Fitting a nanobody to a Streptomyces NPCBM/NEW2 domain

The site on this target, an NPCBM/NEW2 domain-containing protein from Streptomyces, posed a problem of competing with water. Its loops and strands were rich in aspartate, serine and asparagine, and a binder burying such groups must replace the hydrogen bonds they give up. The structures and binding effects below, however plausible, were computed rather than measured.

Target sequence: MQYLQDLEPLSSSNGVNTGSAQVNGKNYDRSIFLAIDKSSIPEDDAEYNLGRHWRTMQASIGLRDDSPTGSRASFEVFADGKSINKMTLGLGESKNLSLDITNVLRMKIEVTYSSTTDISSDCYAVWGDARLNA

Starting nanobody: QVQLQESGGGLVQAGGSLRLSCAASGSISSRSNWTWYRQAPGKQREWVATMYSDGSPRYASSVEGRFTLSRDNAKNTVYLQMNSLKPEDTAVYYCNLINRRTEYWGQGTQVTVSS

Backbone model:
Amino acid sequence: MQYLQDLEPLSSSNGVNTGSAQVNGKNYDRSIFLAIDKSSIPEDDAEYNLGRHWRTMQASIGLRDDSPTGSRASFEVFADGKSINKMTLGLGESKNLSLDITNVLRMKIEVTYSSTTDISSDCYAVWGDARLNA
Amino acid sequence: QVQLQESGGGLVQAGGSLRLSCAASGSISSRSNWTWYRQAPGKQREWVATMYSDGSPRYASSVEGRFTLSRDNAKNTVYLQMNSLKPEDTAVYYCNLINRRTEYWGQGTQVTVSS
């Protein structure tokens, strides 16, 4: 088992934070999270070399609880360039992912600001305890 | 690059008040959110309140109506006024912000509310 927080991404458009994040009242101590907003940084991503060594990616996704009211973000996963999961979540929502990444060489996660409200503050899209299993 | 310093903690009787300060050194983006968390012994860290970039605050339901955020931009400081304190408010209080995609934490300040 390998946590994403402990991997160096191959690339990231606007950077990746690692560590503990609180989503929907739960702490996820080994997370990655990305800061986005409507105007300055509407998207961010991180790409990881999986080397075809893994079978499952698991995470609890949602917005960090200190994100502004009305924040919404789209969470997307690409396996070797193909979208294998996409969903949009608002503050106070969360989803558990368990994605098949068998034989995947490169995985990209992407977050996109999707609220119509222009809040001048960053919101934080969290991949809670994001991890790879063999 | 950025350092956060909390102050203003201490021992107070139930019903009393304290004002916490979080002062930042370095250049802080105007888009940064300033967040207070707290952690009591044996418990998970709990979100308390956030000051957003437009000056609007948001509070956890457990403290709303009793705690008030304010900001002094000239001093690069956010304050948490804590009124009507309860023994349940006893915790180490931490200041947090993300500046230019990097997360910073203060060292924490102890608040103890005696019954």

Residues belong to the nanobody unless labelled as the target's. Each variant was compared with the baseline, the best design up to that point.

With R58L engineered into CDR2, the nanobody was predicted to be a far looser partner. R58 had hydrogen-bonded to the backbone of target D65 and S67, which a leucine side chain cannot do. The variant found no reliable binding position.

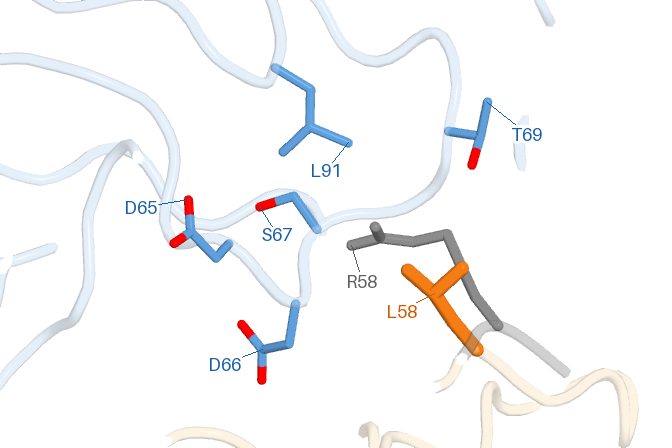
R58L beside target D65, S67 and L91, with the old side chain gray, the new one orange and target residues blue. The close-ups each come from a single predicted structure, whose polar contacts are dashed; the text goes by what most predictions agree on, which may be fewer bonds.

In predicted binding, the Y52Q variant was badly impaired. In CDR2, Y52 had hydrogen-bonded to the backbone of target D66 and S67 while resting against both and against target P68 and S121. Glutamine probably could not replace the broad ring, and no convincing complex emerged.

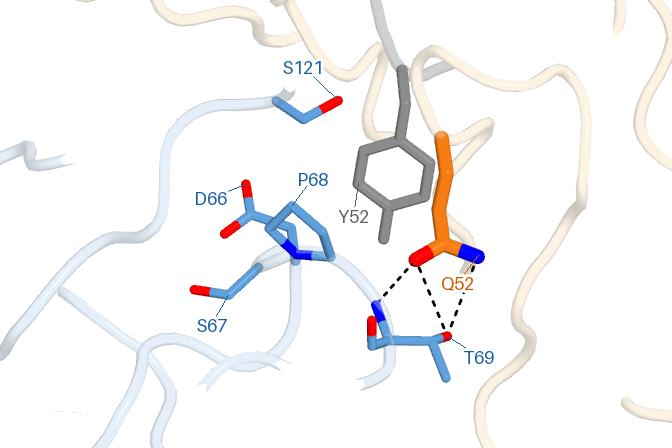
Y52Q near target D66, S67, P68 and S121.

With E103Q in CDR3, affinity was expected to fall sharply. E103 had formed a salt bridge with target R64. The variant's placement was uncertain, but glutamine has nearly the same shape, which pointed to the lost charge.

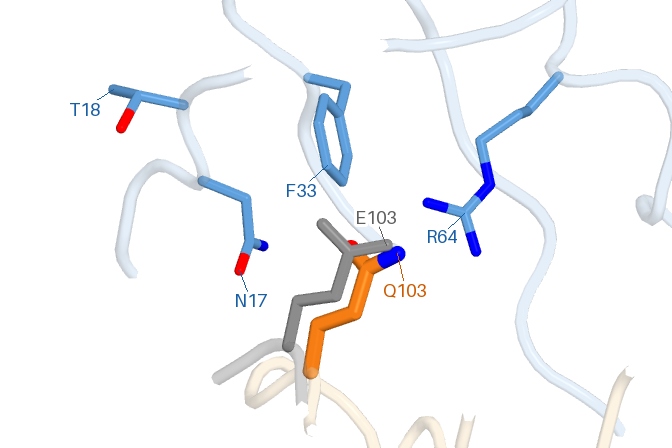
E103Q laid onto the earlier pose, near target F33 and R64.

The T35Y mutant looked like a large step backward in the predictions. T35 in CDR1 had sat against target D66 and hydrogen-bonded to it. Tyrosine may have been too bulky, though no dependable structure confirmed that.

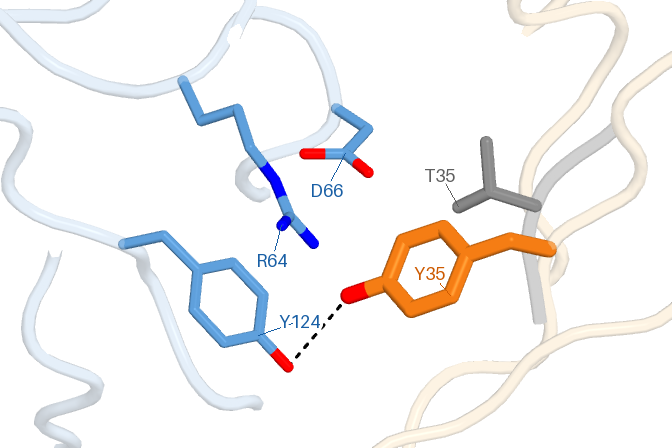
T35Y near target R64, D66 and Y124.

Engineering in N33Y and I98V gave a much looser predicted partner with no settled orientation. N33 in CDR1 had hydrogen-bonded to target S121, Y124 and the D122 backbone, while I98 in CDR3 had lain against target F33 and Y124. Either enlarging the first or trimming the second could have been responsible.

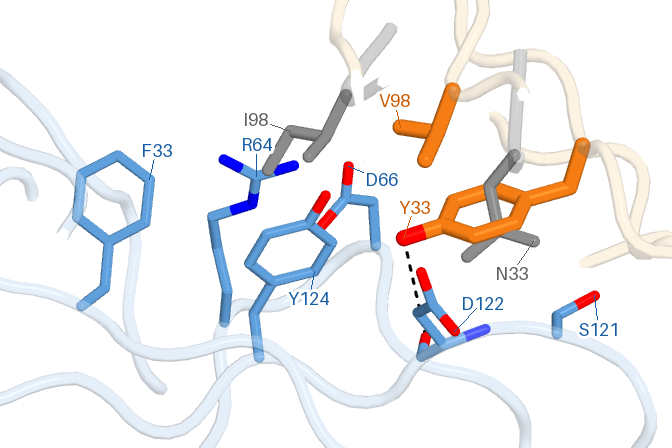
N33Y and I98V near target F33, S121, D122 and Y124.

Binding-wise, the variant with P57T and E103D was predicted to be improved. Position 57 in CDR2 made no lasting target contact before or after. The shorter D103 kept the salt bridge to target R64 and also met target F33. Framework Q44 gained a hydrogen bond to the target N27 backbone, while N33 lost its bond to target D122 and T50 left target D66. The contacts suggested a better-fitting acid, but neither swap was tested alone. Both entered the baseline.

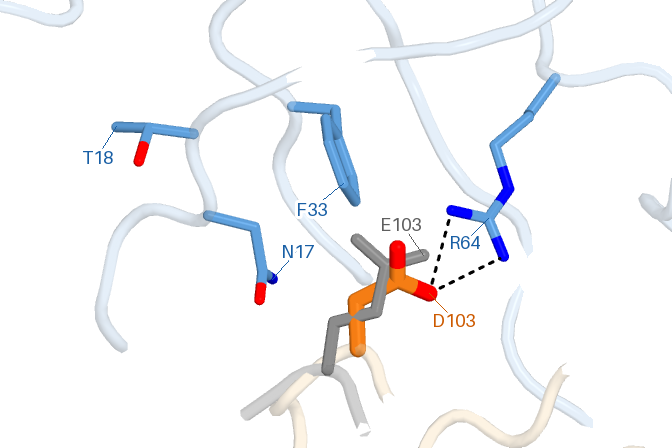
E103D near target N17, F33 and R64.

With R31N and R58Y together, affinity was expected to drop steeply. In this baseline, R31 in CDR1 had made salt bridges to target D37 and D122 and a hydrogen bond to the target S120 backbone. R58 had still held the backbone of target D65 and S67. With both arginines replaced, the nanobody could not be placed reliably.

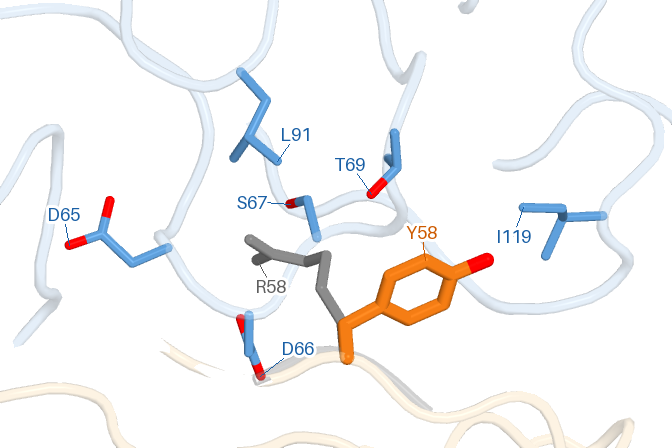
R58Y laid onto the earlier pose, near target D65, S67 and L91.

Honestly, T35K looked like a major computed setback. T35 had rested on target D66, and lysine might have paired with that acid, but no credible complex formed. Since tyrosine also fared poorly, limited room seemed the likeliest cause.

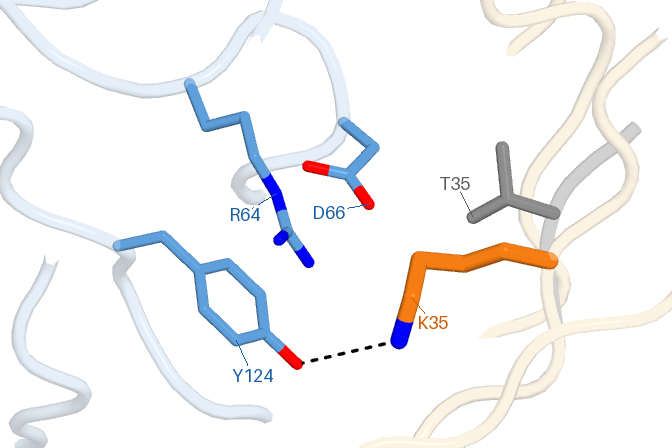
T35K near target R64, D66 and Y124.

Once N33L was built in, the nanobody was modelled as a far weaker partner, with its position unresolved. Leucine is close to asparagine in size but cannot keep the hydrogen bond to target S121, suggesting that polarity mattered here.

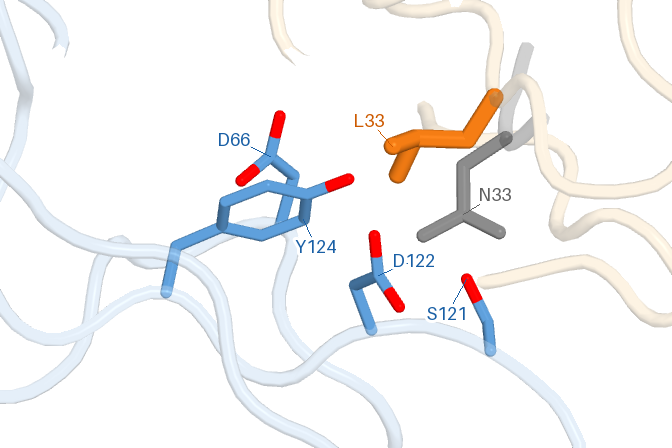
N33L near target S121, D122 and Y124.

For N96Y in CDR3, predicted binding was severely impaired. Tyrosine preserved asparagine's hydrogen bond to target R64 and added packing against it. However, R101 lost contacts with target N17 and A35, and D103 left target F33. The ring apparently fitted at its neighbors' expense.

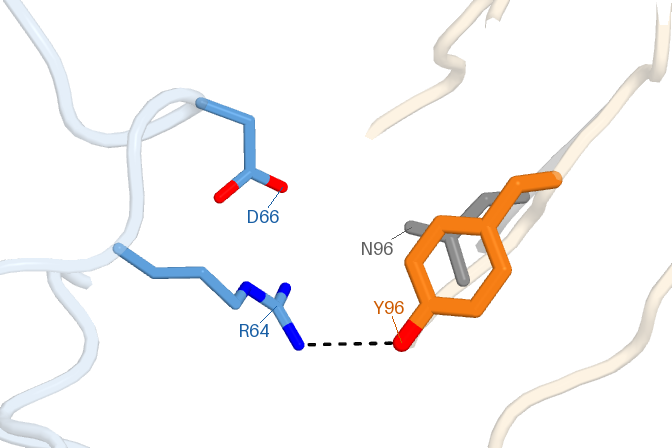
N96Y near target R64 and D66.

In the event of D54L in CDR2, affinity was expected to decrease greatly. D54 had no persistent target contact, whereas leucine leaned on target S120. In CDR3, R100 picked up target N17, D37 and I41 as R101 released target N17 and A35. This exchange did not clearly explain so large a loss.

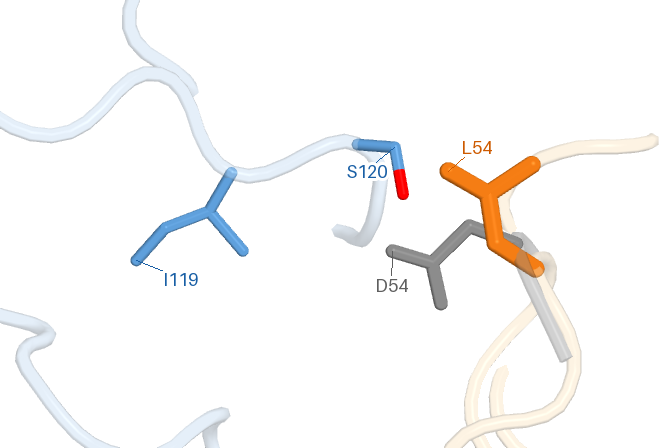
D54L near target I119 and S120.

R31N alone looked like a wash in the predictions and was not kept. Asparagine only grazed target D37, S120, S121 and D122, giving up arginine's salt bridges. R101 gained a backbone hydrogen bond to target Y124, while Y52 and S53 lost contacts with target S121. The bridges seemed dispensable, making R58Y the likelier culprit in the earlier pair.

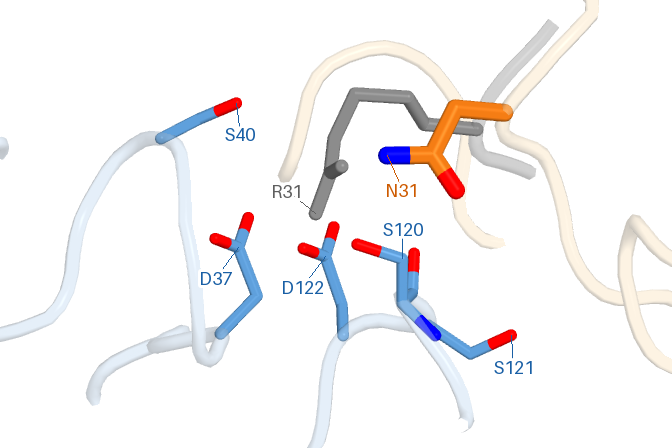
R31N near target D37, S120, S121 and D122.

Building R101D into CDR3 made for a far looser predicted partner. Arginine had hydrogen-bonded to the backbone of target N14 and A35, bonded through its own backbone to target N17, and lain against target A35 and I41. Aspartate reached only target G15, and gains at N33, T50 and I98 did not compensate. Shorter reach and reversed charge may both have contributed.

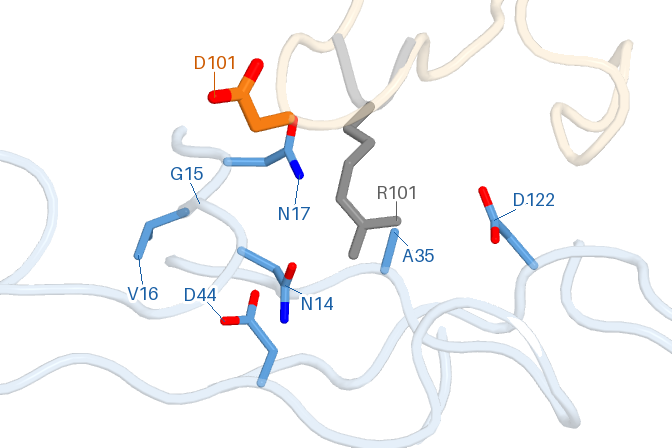
R101D near target N14, G15, N17 and A35.

In computed binding, the I98W variant was improved. Isoleucine had packed only against target Y124 in this baseline. Tryptophan spanned target D66, D122 and Y124 and hydrogen-bonded to that same D66, so a broad ring carrying an NH donor seemed to suit this partly aromatic, partly acidic patch. Framework Y37 gained a hydrogen bond to target Q22, the N99 backbone bonded to target Y124, and R100 met target A35. Although S53 lost its bonds to target S121 and Y52 its packing against target S67, the swap joined the baseline.

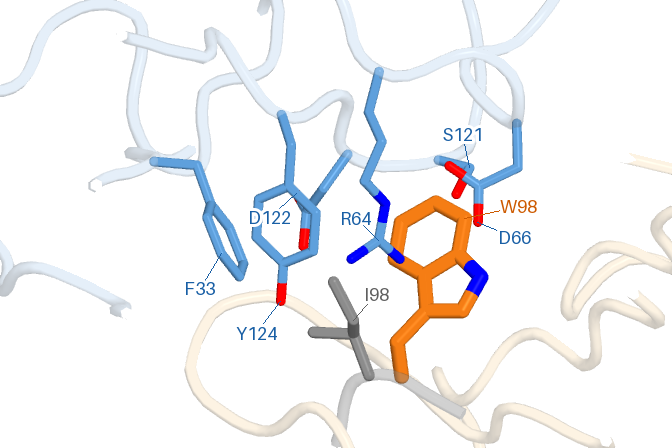
I98W near target D66, D122 and Y124.

Given N33T and R58G, affinity was expected to plunge. Glycine removed the side chain that had bonded to the backbone of target D65 and S67, and threonine may have been too short to reach target S121. No trustworthy complex emerged, and the effects could not be separated.

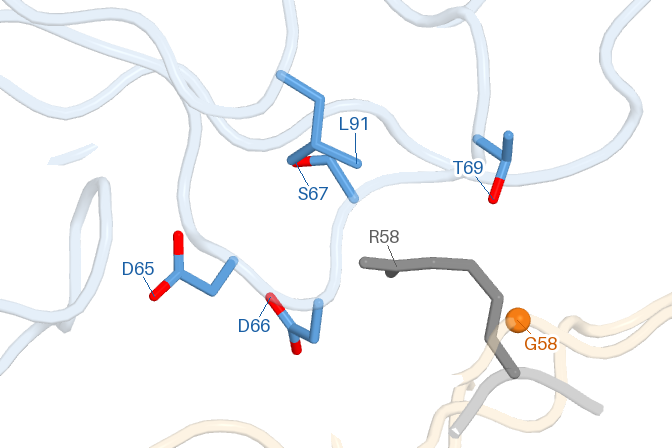
R58G near target D65, D66 and S67.

The mutant combining Y52M and D103W looked, as modelled, like a long step backward, with no clear binding arrangement. Methionine lacked the hydroxyl for bonding to the backbone of target D66 and S67, and tryptophan lacked the charge for target R64. Either loss might have sufficed.

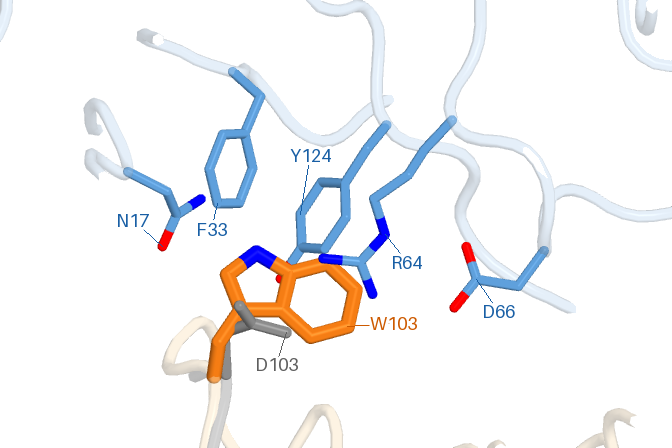
D103W laid onto the earlier pose, near target F33 and R64.

With D54T and W98M engineered in, the nanobody was predicted to be a looser partner. Position 54 only brushed the target before and after. Methionine lay against target F33 and Y124 but gave up tryptophan's contacts with target D66 and D122. N33 also released target S121, and T35 released target D66. Losing the ring was a plausible cause, but D54L had warned against assuming that position 54 was harmless.

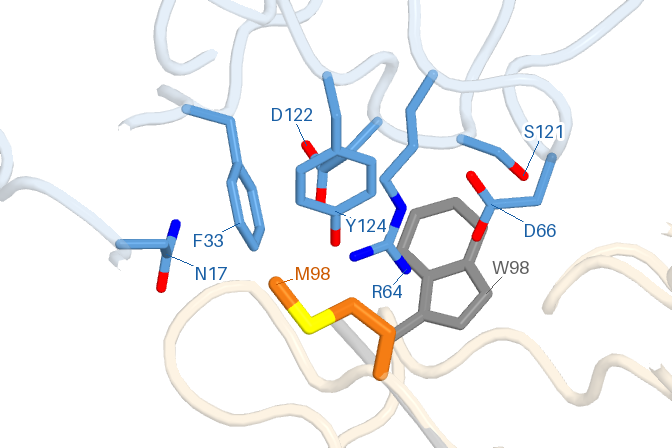
W98M near target F33, D66, D122 and Y124.

The best design overall carried P57T, I98W and E103D. It was predicted to bind far better than the start, with a confidently modelled interface.

Final nanobody: QVQLQESGGGLVQAGGSLRLSCAASGSISSRSNWTWYRQAPGKQREWVATMYSDGSTRYASSVEGRFTLSRDNAKNTVYLQMNSLKPEDTAVYYCNLWNRRTDYWGQGTQVTVSS

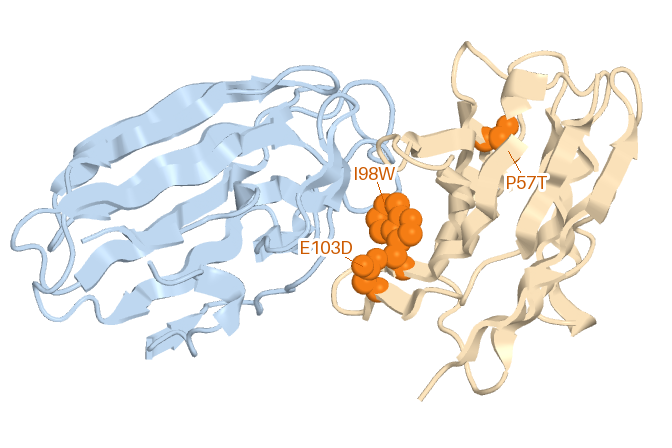
The whole final complex, with the target pale blue, the binder pale orange and side chains differing from the start as orange spheres.

The predictions favored a binder that surrounded the target's R64 to P68 loop. That meant an acid at 103 and a compact asparagine at 96 for target R64, a small threonine at 35 for target D66, and tyrosine at 52 and arginine at 58 for the loop's backbone. Tryptophan at 98 linked target D66 and Y124, with support from framework Y37 and W47. Beyond that loop, they favored polar asparagine at 33 for target S121 and a long, positive side chain at 101, whereas 31 tolerated losing its charge. The swaps to avoid were added bulk at 35 or 96, leucine at 33 or 54, an acid at 101, a neutral residue at 103, and the loss of Y52 or R58.